Biochemist: How does the starting antibody Fv sit on its target, a PH domain-containing protein from Micromonospora?

Target: MASTALTADHLHIRFTAGERMWIRREHLTVPLTAVRDATAVTEPLRLARGARSGLAVSGFVKIGTWGVLGGPRQLVSARAGQPGLHLTVDRAVTGYDEILLSDPTAPTVADAIRHATRSRP

Starting design: VH: EVQLVESGGGLVQPGGSLRLSCAASGFTFSDYEMNWVRQAPGKGLEWVSYISDDGGYIYYADSVKGRFTISRDNAKNSLYLQMNSLRAEDTAVYYCARFGESSDGDSSDDDSYYWGQGTLVTVSS VL: DIVMTQSPLSLPVTPGEPASISCRSSQSLLVYDGLTFLDWYLQKPGQSPQLLIYLLSNRFSGVPDRFSGSGSGTDFTLKISRVEAEDVGVYYCMQLIPPLTFGQGTRLEIK

Here is the predicted structure of the unmutated complex.
């Protein structure tokens, strides 16, 4: 699973070696000014929609980019049995409309992101 | 109880067409990617086609590409295979199958792999 | 497409003795966080295929512990520690990376 680290100004997302094969990057740094919404979801696999460039193994994992032929462009690293972080982000800044990450601490991370974005001057 | 029931098989001449249906029940059909798999008499299993849960991604075996079309209707809990330009080598039992487990982690019928009973397609003059 | 190659294609065994079936993939199936996307199926005479082992080594619910799976990213083995009469049928390996592909099958028969 990808790991997240939240700073005052950025969310840093680091991908495992297995995820890098499909996402084609080691990390993604998202400025908090580019985050429009952050929620925790119980079934992140269900939120990936449309045509994809990446891996999908039914009921186990989705890794890569969804929405490549239309709809919201989603960066996805999701697996079964974990809650997930669902971010709505600025496409011009990040290259994606949404980011979906399985994370066992997703409720805490989502709350922290919302707090950091509300507290900005 | 999870059930997958295929129908629409039968005898057809080469060059003909058939449409197979698979009725799903006992699980949330729209949450699952679906497959068609076939088995010629006395032969091994051959994957035929795949469709993602929302229909946004579709894949075919090279042996059927251009001739077969997979589709689904999530409102009717149904999976379809339109088979055109049939050949003798398409003679097989056709299974619809759900592979993989539910993402919610609960132990249930939704967490299992399922195959239908199959429907026989015979392509013969 | 990932080619799956099984051996042997025919396996006569005496009840009570061990059996071993090999499967090889043309590409690694170990592609995400330690998961190997390989399943084993048994098709008993006149039946639909039934899952035995999923994700390399996990026994499916109700499968006896005499069945075990192991392997690397490209080389996989299904073992039956003590073959019983109800184990007769054709065994298939299948890889889960779309497009899905099967091995040719191994017919296990009692002698």
């Amino acid at each position: 699973m990808a790991s997240t680290a939240l700073t005052a100004d950025h969310l840093h997302i680091r991908f495992t070696a297995g995820e890098r094969m499909w996402i084609r990057r080691e990390h993604l740094t998202v400025p908090l000014t580019a985050v429009r919404d952050a929620t925790a979801v119980t079934e992140p696999l269900r939120l990936a929609r449309g045509a994809r460039s990446g891996l999908a193994v039914s009921g186990f994992v989705k890794i890569g980019t969804w929405g490549v032929l239309g709809g919201p462009r989603q960066l996805v690293s999701a697996r079964a049995g974990q809650p997930g972080l669902h971010l709505t982000v600025d496409r011009a800044v990040t290259g994606y409309d949404e980011i979906l990450l399985s994370d066992p601490t997703a409720p805490t991370v989502a709350d922290a992101i919302r707090h950091a974005t509300r507290s900005r001057p | 109880e999870v059930q997958l029931v295929e129908s629409g098989g039968g005898l057809v001449q080469p060059g003909g067409s058939l449409r197979l249906s698979c009725a799903a029940s006992g699980f949330t059909f729209s949450d699952y990617e679906m497959n068609w798999v076939r088995q010629a008499p006395g032969k091994g299993l051959e994957w035929v086609s795949y469709i993602s849960d929302d229909g946004g991604y579709i894949y075919y075996a090279d042996s059927v590409k251009g001739r077969f079309t997979i589709s689904r209707d999530n409102a009717k809990n149904s999976l379809y295979l339109q088979m055109n330009s049939l050949r003798a080598e398409d003679t097989a039992v056709y299974y619809c199958a759900r592979f993989g487990e539910s993402s919610d982690g609960d132990s249930s019928d939704d967490d299992s792999y399922y195959w239908g009973q199959g429907t026989l397609v015979t392509v013969s003059s | 497409d990932i080619v799956m190659t099984q051996s042997p294609l025919s396996l006569p065994v005496t009840p009570g003795e061990p059996a071993s079936i090999s499967c090889r993939s043309s590409q690694s199936l170990l592609v995400y966080d330690g998961l190997t996307f390989l399943d084993w199926y048994l098709q008993k005479p006149g039946q639909s295929p039934q899952l035995l082992i999923y994700l390399l080594s996990n026994r499916f619910s109700g499968v006896p512990d005499r069945f075990s799976g192991s392997g690397s990213g490209t080389d996989f083995t299904l073992k039956i520690s003590r073959v019983e009469a109800e184990d007769v049928g054709v065994y298939y390996c299948m890889q889960l990376i779309p497009p899905l592909t099967f091995g040719q099958g191994t017919r296990l028969e009692i002698k």

Structural biologist: The structures and binding effects here are all computed; no design has been made or tested. Numbering is sequential along each chain, and I call binder residues heavy or light.

Heavy CDR-H2 lies along target residues R49 to R52, while heavy E33 rests against target S58. Light Y32, F37, L55 and L96 cover a hydrophobic patch formed by target V57, F60, V61 and I63. Each step is compared with the reference, the best design so far.

Biochemist: Is heavy E101G + heavy S103Y + light L35W worth making?

Structural biologist: Probably, yes. A large gain in binding is predicted, and this becomes the reference. Heavy G101 trades glutamate's contact with target F60 for a backbone-to-backbone hydrogen bond with target S58. Where serine hardly reached, heavy Y103 lies against target L45, R46, G59 and K62, hydrogen-bonding to the lysine. Light W35 covers target F60 and R79, whereas leucine only grazed the arginine. The larger rings plausibly bury more surface, but no single replacement can take the credit.

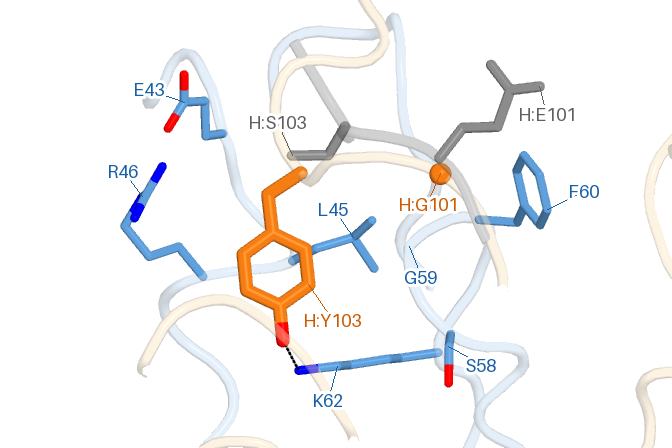
Heavy S103Y + heavy E101G near target L45, R46, S58 and K62, with old side chains gray, new ones orange and target residues blue. Dashes in these pictures mark polar contacts in a single prediction; the text counts only contacts that most of the models share.

Biochemist: Does heavy Y57N bind less or more tightly than the reference?

Structural biologist: About equally, by prediction, so the reference stays. Like tyrosine, asparagine rests on target R52, and it adds a hydrogen bond to that residue's backbone. Losses elsewhere, including the bond from heavy Y103 to target K62, may offset this.

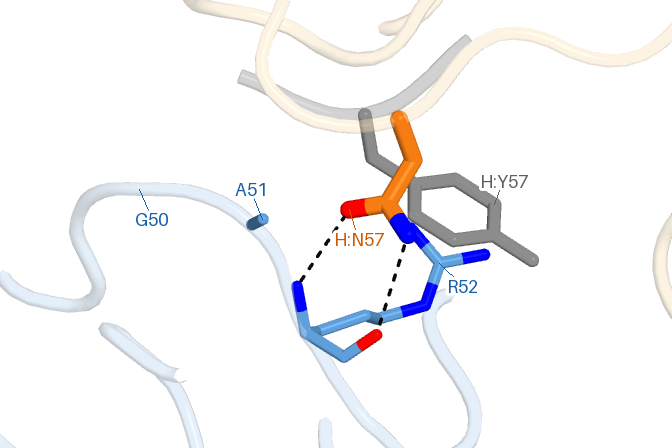
Heavy Y57N beside target G50, A51 and R52.

Biochemist: Briefly, how does heavy E33D change binding?

Structural biologist: It boosts predicted binding and is carried forward. Both acids touch target S58 and hydrogen-bond to it, while heavy Y103 loses its bond to target K62. The shorter acid may fit more comfortably, but the contacts don't explain the gain.

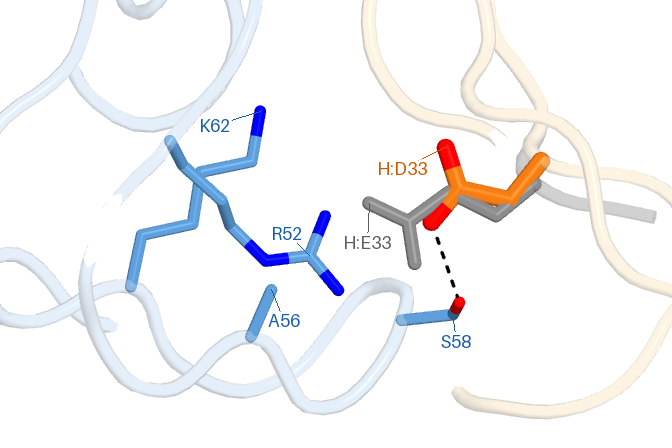
Heavy E33D with target R52, A56, S58 and K62.

Biochemist: What is your verdict on heavy G101W + light D33I + light W35I?

Structural biologist: Unfavourable; predicted binding drops steeply, and the reference stands. The variant cannot be placed reliably on the target. In the reference, heavy G101 bonds to the backbone of target S58, light D33 bonds to that of target M1, and light W35 covers target F60 and R79. Tryptophan might crowd the close backbone approach that glycine allows, though any of the three could be responsible.

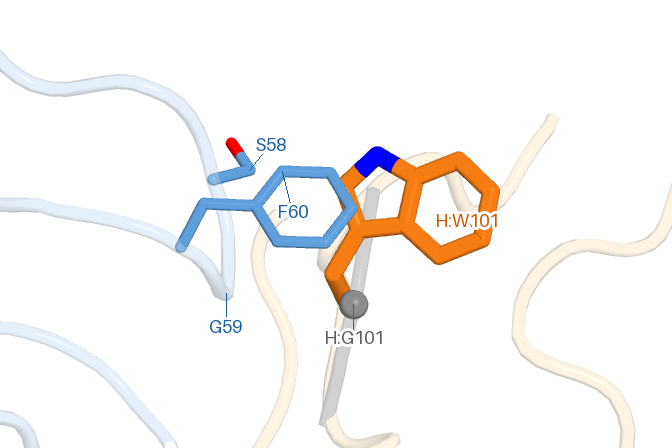
Heavy G101W laid onto the reference's pose, near target S58, G59 and F60.

Biochemist: Would heavy G56P + heavy Y57N + light F60Y be worthwhile?

Structural biologist: Probably; binding is predicted to rise, making this the reference. Heavy P56 gives up glycine's backbone bond to target A51 and nestles against target G50 and A51. Heavy N57 again adds a bond to the backbone of target R52. Light position 60 has no persistent contact before or after. Among other shifts, heavy D53 gains a salt bridge to target K62. Proline may stiffen the loop usefully, but its effect isn't isolated.

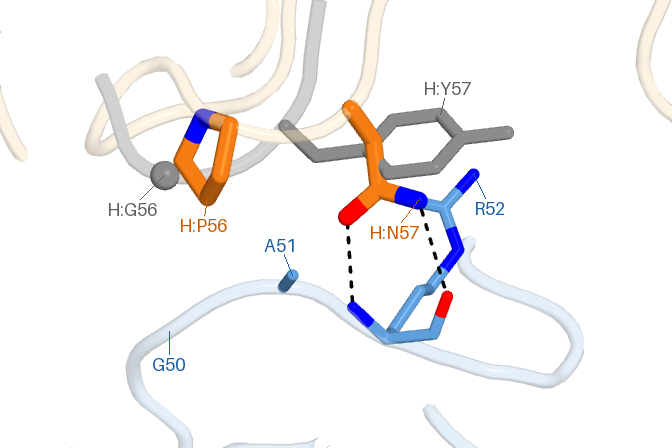
Heavy G56P + heavy Y57N alongside target G50, A51 and R52.

Biochemist: Is binding weaker or stronger with heavy Y32W + heavy Y50H + heavy Y103H?

Structural biologist: Weaker, in the prediction, so none is kept. Either ring at heavy 32 only brushes target S58. Heavy H50 loses tyrosine's hydrogen bond to target R52, although heavy Y59 picks one up. Heavy H103 still touches target R46 and G59, but loses target L45 and the bond to target G59's backbone. Reduced hydrophobic contact could contribute, as could the other replacements.

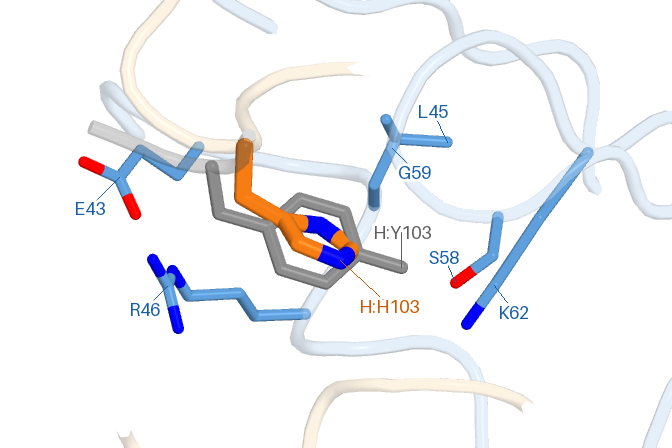
Heavy Y103H near target L45, R46, G59 and K62.

Biochemist: What does heavy D33L do to binding?

Structural biologist: It severely erodes predicted binding and is dropped. Aspartate sits against target S58 with a hydrogen bond, while the leucine variant has no dependable pose. Since glutamate is also accommodated here, I infer that this spot prefers a polar, perhaps acidic, side chain.

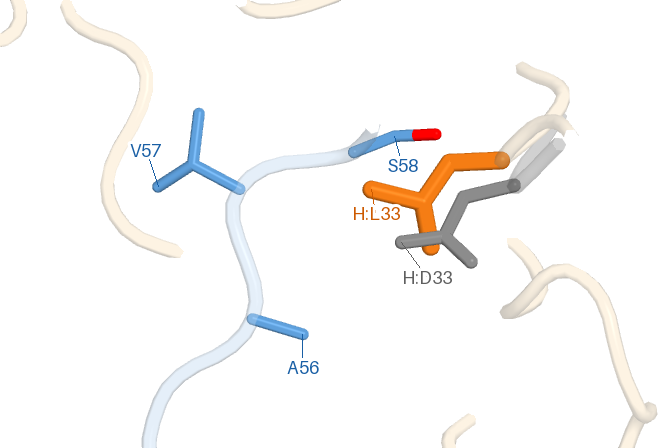
Heavy D33L superimposed on the reference's pose, beside target A56, V57 and S58.

Biochemist: How would you judge heavy Y103L?

Structural biologist: Neutral; predicted binding is about flat, and tyrosine stays. Leucine keeps the contacts with target L45, R46 and G59 without the hydrogen bond to that glycine's backbone. Covering this surface seems to matter more than the bond or the aromatic ring.

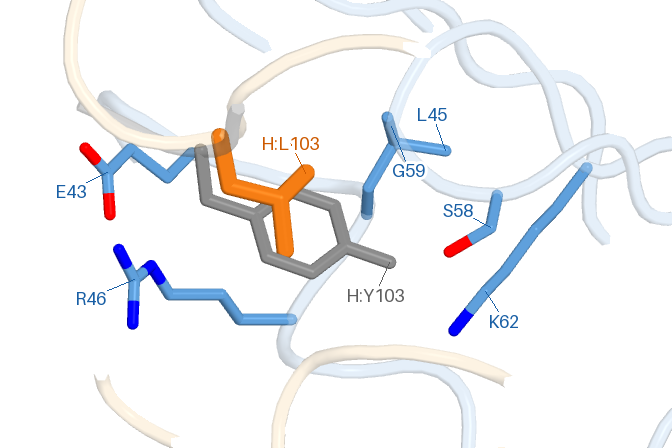
Heavy Y103L with target L45, R46, G59 and K62.

Biochemist: Is there a case for heavy Y32L?

Structural biologist: Probably not; binding is predicted to fall, so the reference holds. Both residues merely skim target S58. Heavy N57 gains a bond to the backbone of target G50, and heavy Y103 loses its bond to target G59. These contacts offer no clear explanation; the tyrosine may help support the neighbouring loops.

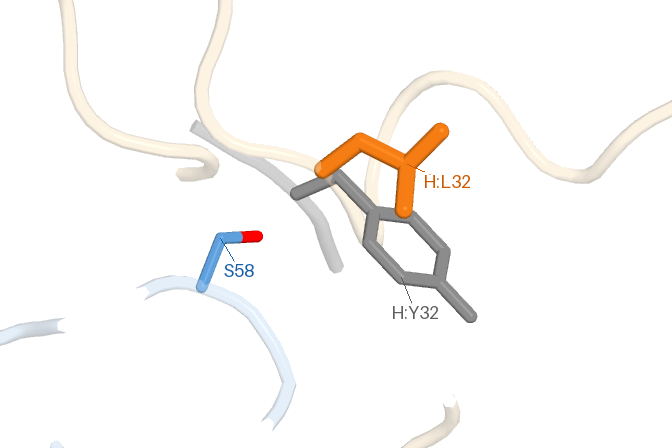
Heavy Y32L next to target S58.

Biochemist: Does heavy D33Y + heavy Y103D + light Y32D hold the target less or more firmly?

Structural biologist: Far less firmly, by prediction, and it is set aside. No trustworthy pose emerges. The replacements put a bulky ring where heavy D33 meets target S58, and charges where heavy Y103 covers target L45 and light Y32 covers target V61 and I63. Burying carboxylates is costly, and nearby target E19 could repel light D32, but these causes can't be separated.

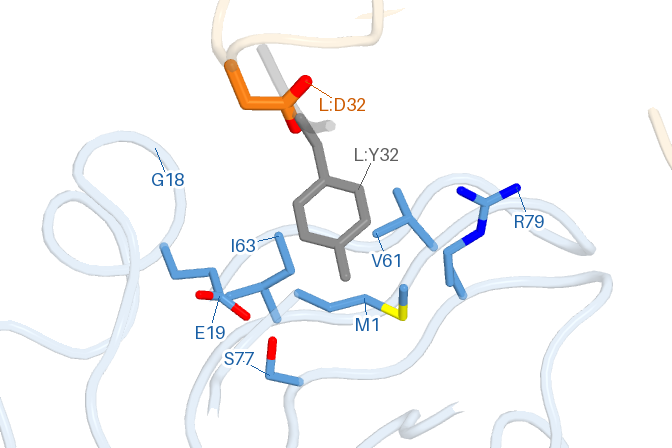
Light Y32D overlaid on the reference's pose, among target E19, V61, I63 and R79.

Biochemist: How does heavy N57G affect binding?

Structural biologist: It weakens modelled binding, so asparagine remains. Glycine loses both the contact with target R52 and the bond to its backbone, and heavy Y50 also stops bonding to that arginine. With tyrosine and asparagine performing similarly earlier, the position appears to need a side chain that reaches target R52.

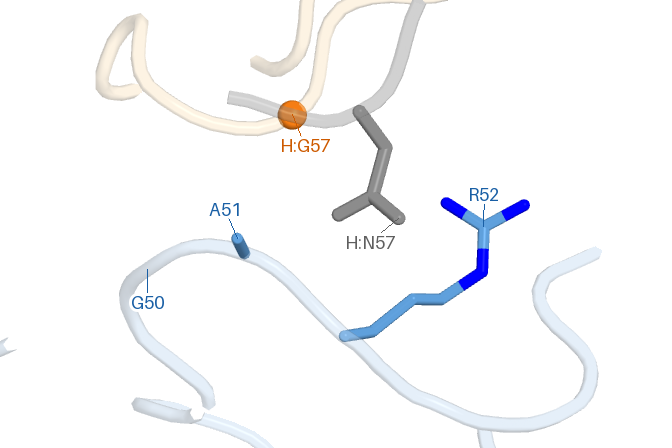
Heavy N57G by target G50, A51 and R52.

Biochemist: What verdict does heavy Y50I get?

Structural biologist: Favourable; predicted binding goes up, and it becomes the reference. Isoleucine gives up tyrosine's hydrogen bond to target R52 and only grazes target S58. Heavy Y59 now bonds to that arginine, and heavy N57 to the backbone of target G50, though heavy D53 loses its salt bridge to target K62. The benefit may be indirect, through letting neighbours settle.

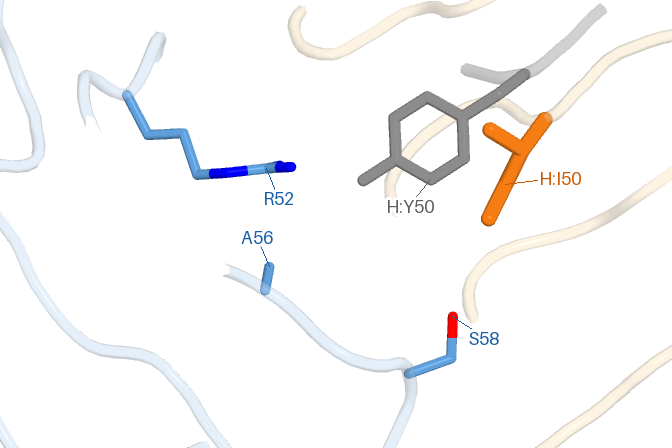
Heavy Y50I near target R52, A56 and S58.

Biochemist: Would heavy N57F + light W35L + light L96M pay off?

Structural biologist: Probably not; a large loss of binding is predicted, and the reference is unchanged. Heavy F57 still touches target R52 but lacks asparagine's bonds to the backbone of target G50 and R52. Heavy Y59 lets go of that arginine too. Light L35 keeps target R79 but loses target F60, while light M96 meets target V57 and F60 as leucine does. Weakening two regions together may explain the size of the drop.

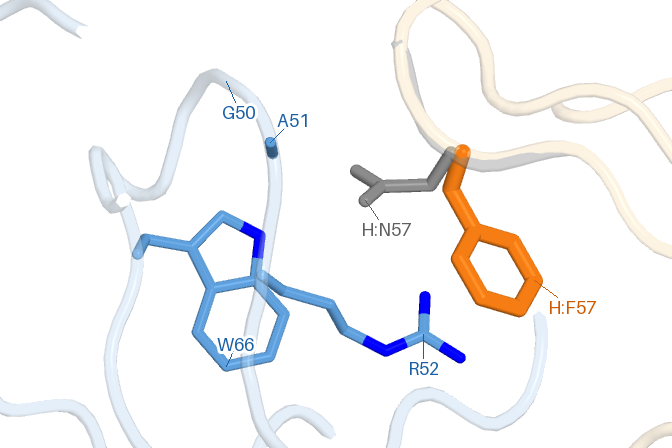
Heavy N57F with target G50, A51, R52 and W66.

Biochemist: Does light F37D bind less or more strongly?

Structural biologist: Much less strongly, according to the prediction, so phenylalanine stays. Its ring spans target V57, F60 and V61, whereas aspartate reaches only the first. Light L96 also loses target F60. A short, charged side chain probably leaves this greasy patch poorly covered while paying to shed its water.

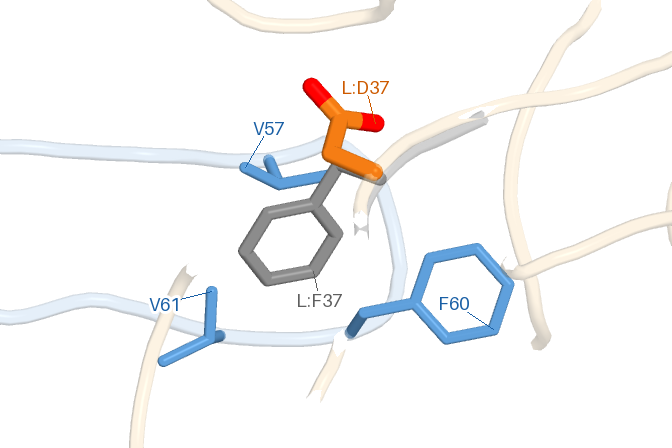
Light F37D facing target V57, F60 and V61.

Biochemist: How does heavy D31S + heavy P56V + light Y54E alter binding?

Structural biologist: It lowers predicted binding and isn't adopted. Heavy S31 loses aspartate's salt bridge to target R46. Heavy V56 retains proline's contacts with target G50 and A51, and light 54, in the framework, stays at the fringe of target F60. The missing salt bridge is a plausible cause, but so is a looser loop or a charge beside the hydrophobic patch.

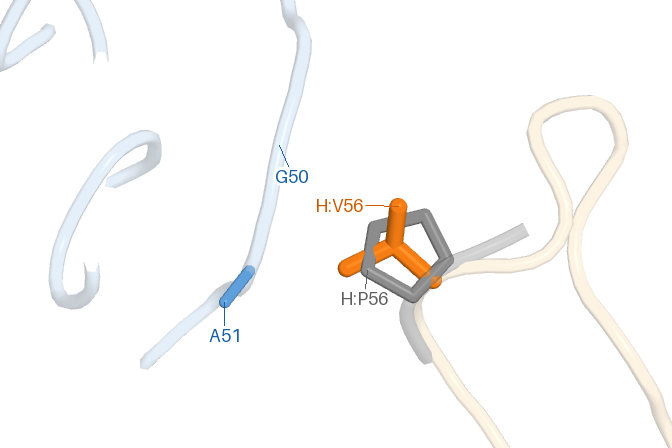
Heavy P56V against target G50 and A51.

Biochemist: Which design comes out best overall?

Structural biologist: The one carrying heavy E33D + Y50I + G56P + Y57N + E101G + S103Y and light L35W + F60Y. It is predicted to bind far better than the start, with a confidently modelled interface.

Final design: VH: EVQLVESGGGLVQPGGSLRLSCAASGFTFSDYDMNWVRQAPGKGLEWVSIISDDGPNIYYADSVKGRFTISRDNAKNSLYLQMNSLRAEDTAVYYCARFGGSYDGDSSDDDSYYWGQGTLVTVSS VL: DIVMTQSPLSLPVTPGEPASISCRSSQSLLVYDGWTFLDWYLQKPGQSPQLLIYLLSNRYSGVPDRFSGSGSGTDFTLKISRVEAEDVGVYYCMQLIPPLTFGQGTRLEIK

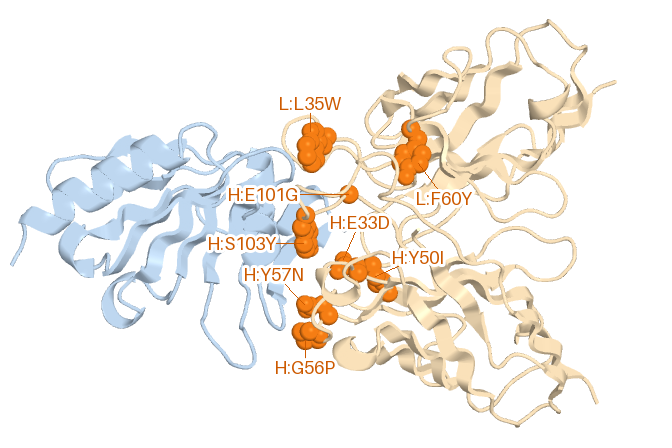
The whole final complex, with the target pale blue, the binder pale orange and side chains that differ from the start as orange spheres.

Biochemist: So what does this target want from a binder?

Structural biologist: The predictions favor aromatic and aliphatic cover over target V57, F60, V61 and I63, supplied by light Y32, W35, F37, L55 and L96, with the clearest evidence for light F37. At target S58 they favor a short acid at heavy 33 and, less certainly, glycine at heavy 101. Tyrosine or leucine at heavy 103 suits target L45 and R46, and heavy D31 pairs with that arginine.

Along target G50 to R52, the favored arrangement has heavy P56, N57 and Y59 making contact, with isoleucine preferred to tyrosine at heavy 50. The predictions argue against aspartate at light 37, leucine at heavy 32 or 33, and removing the side chain at heavy 57.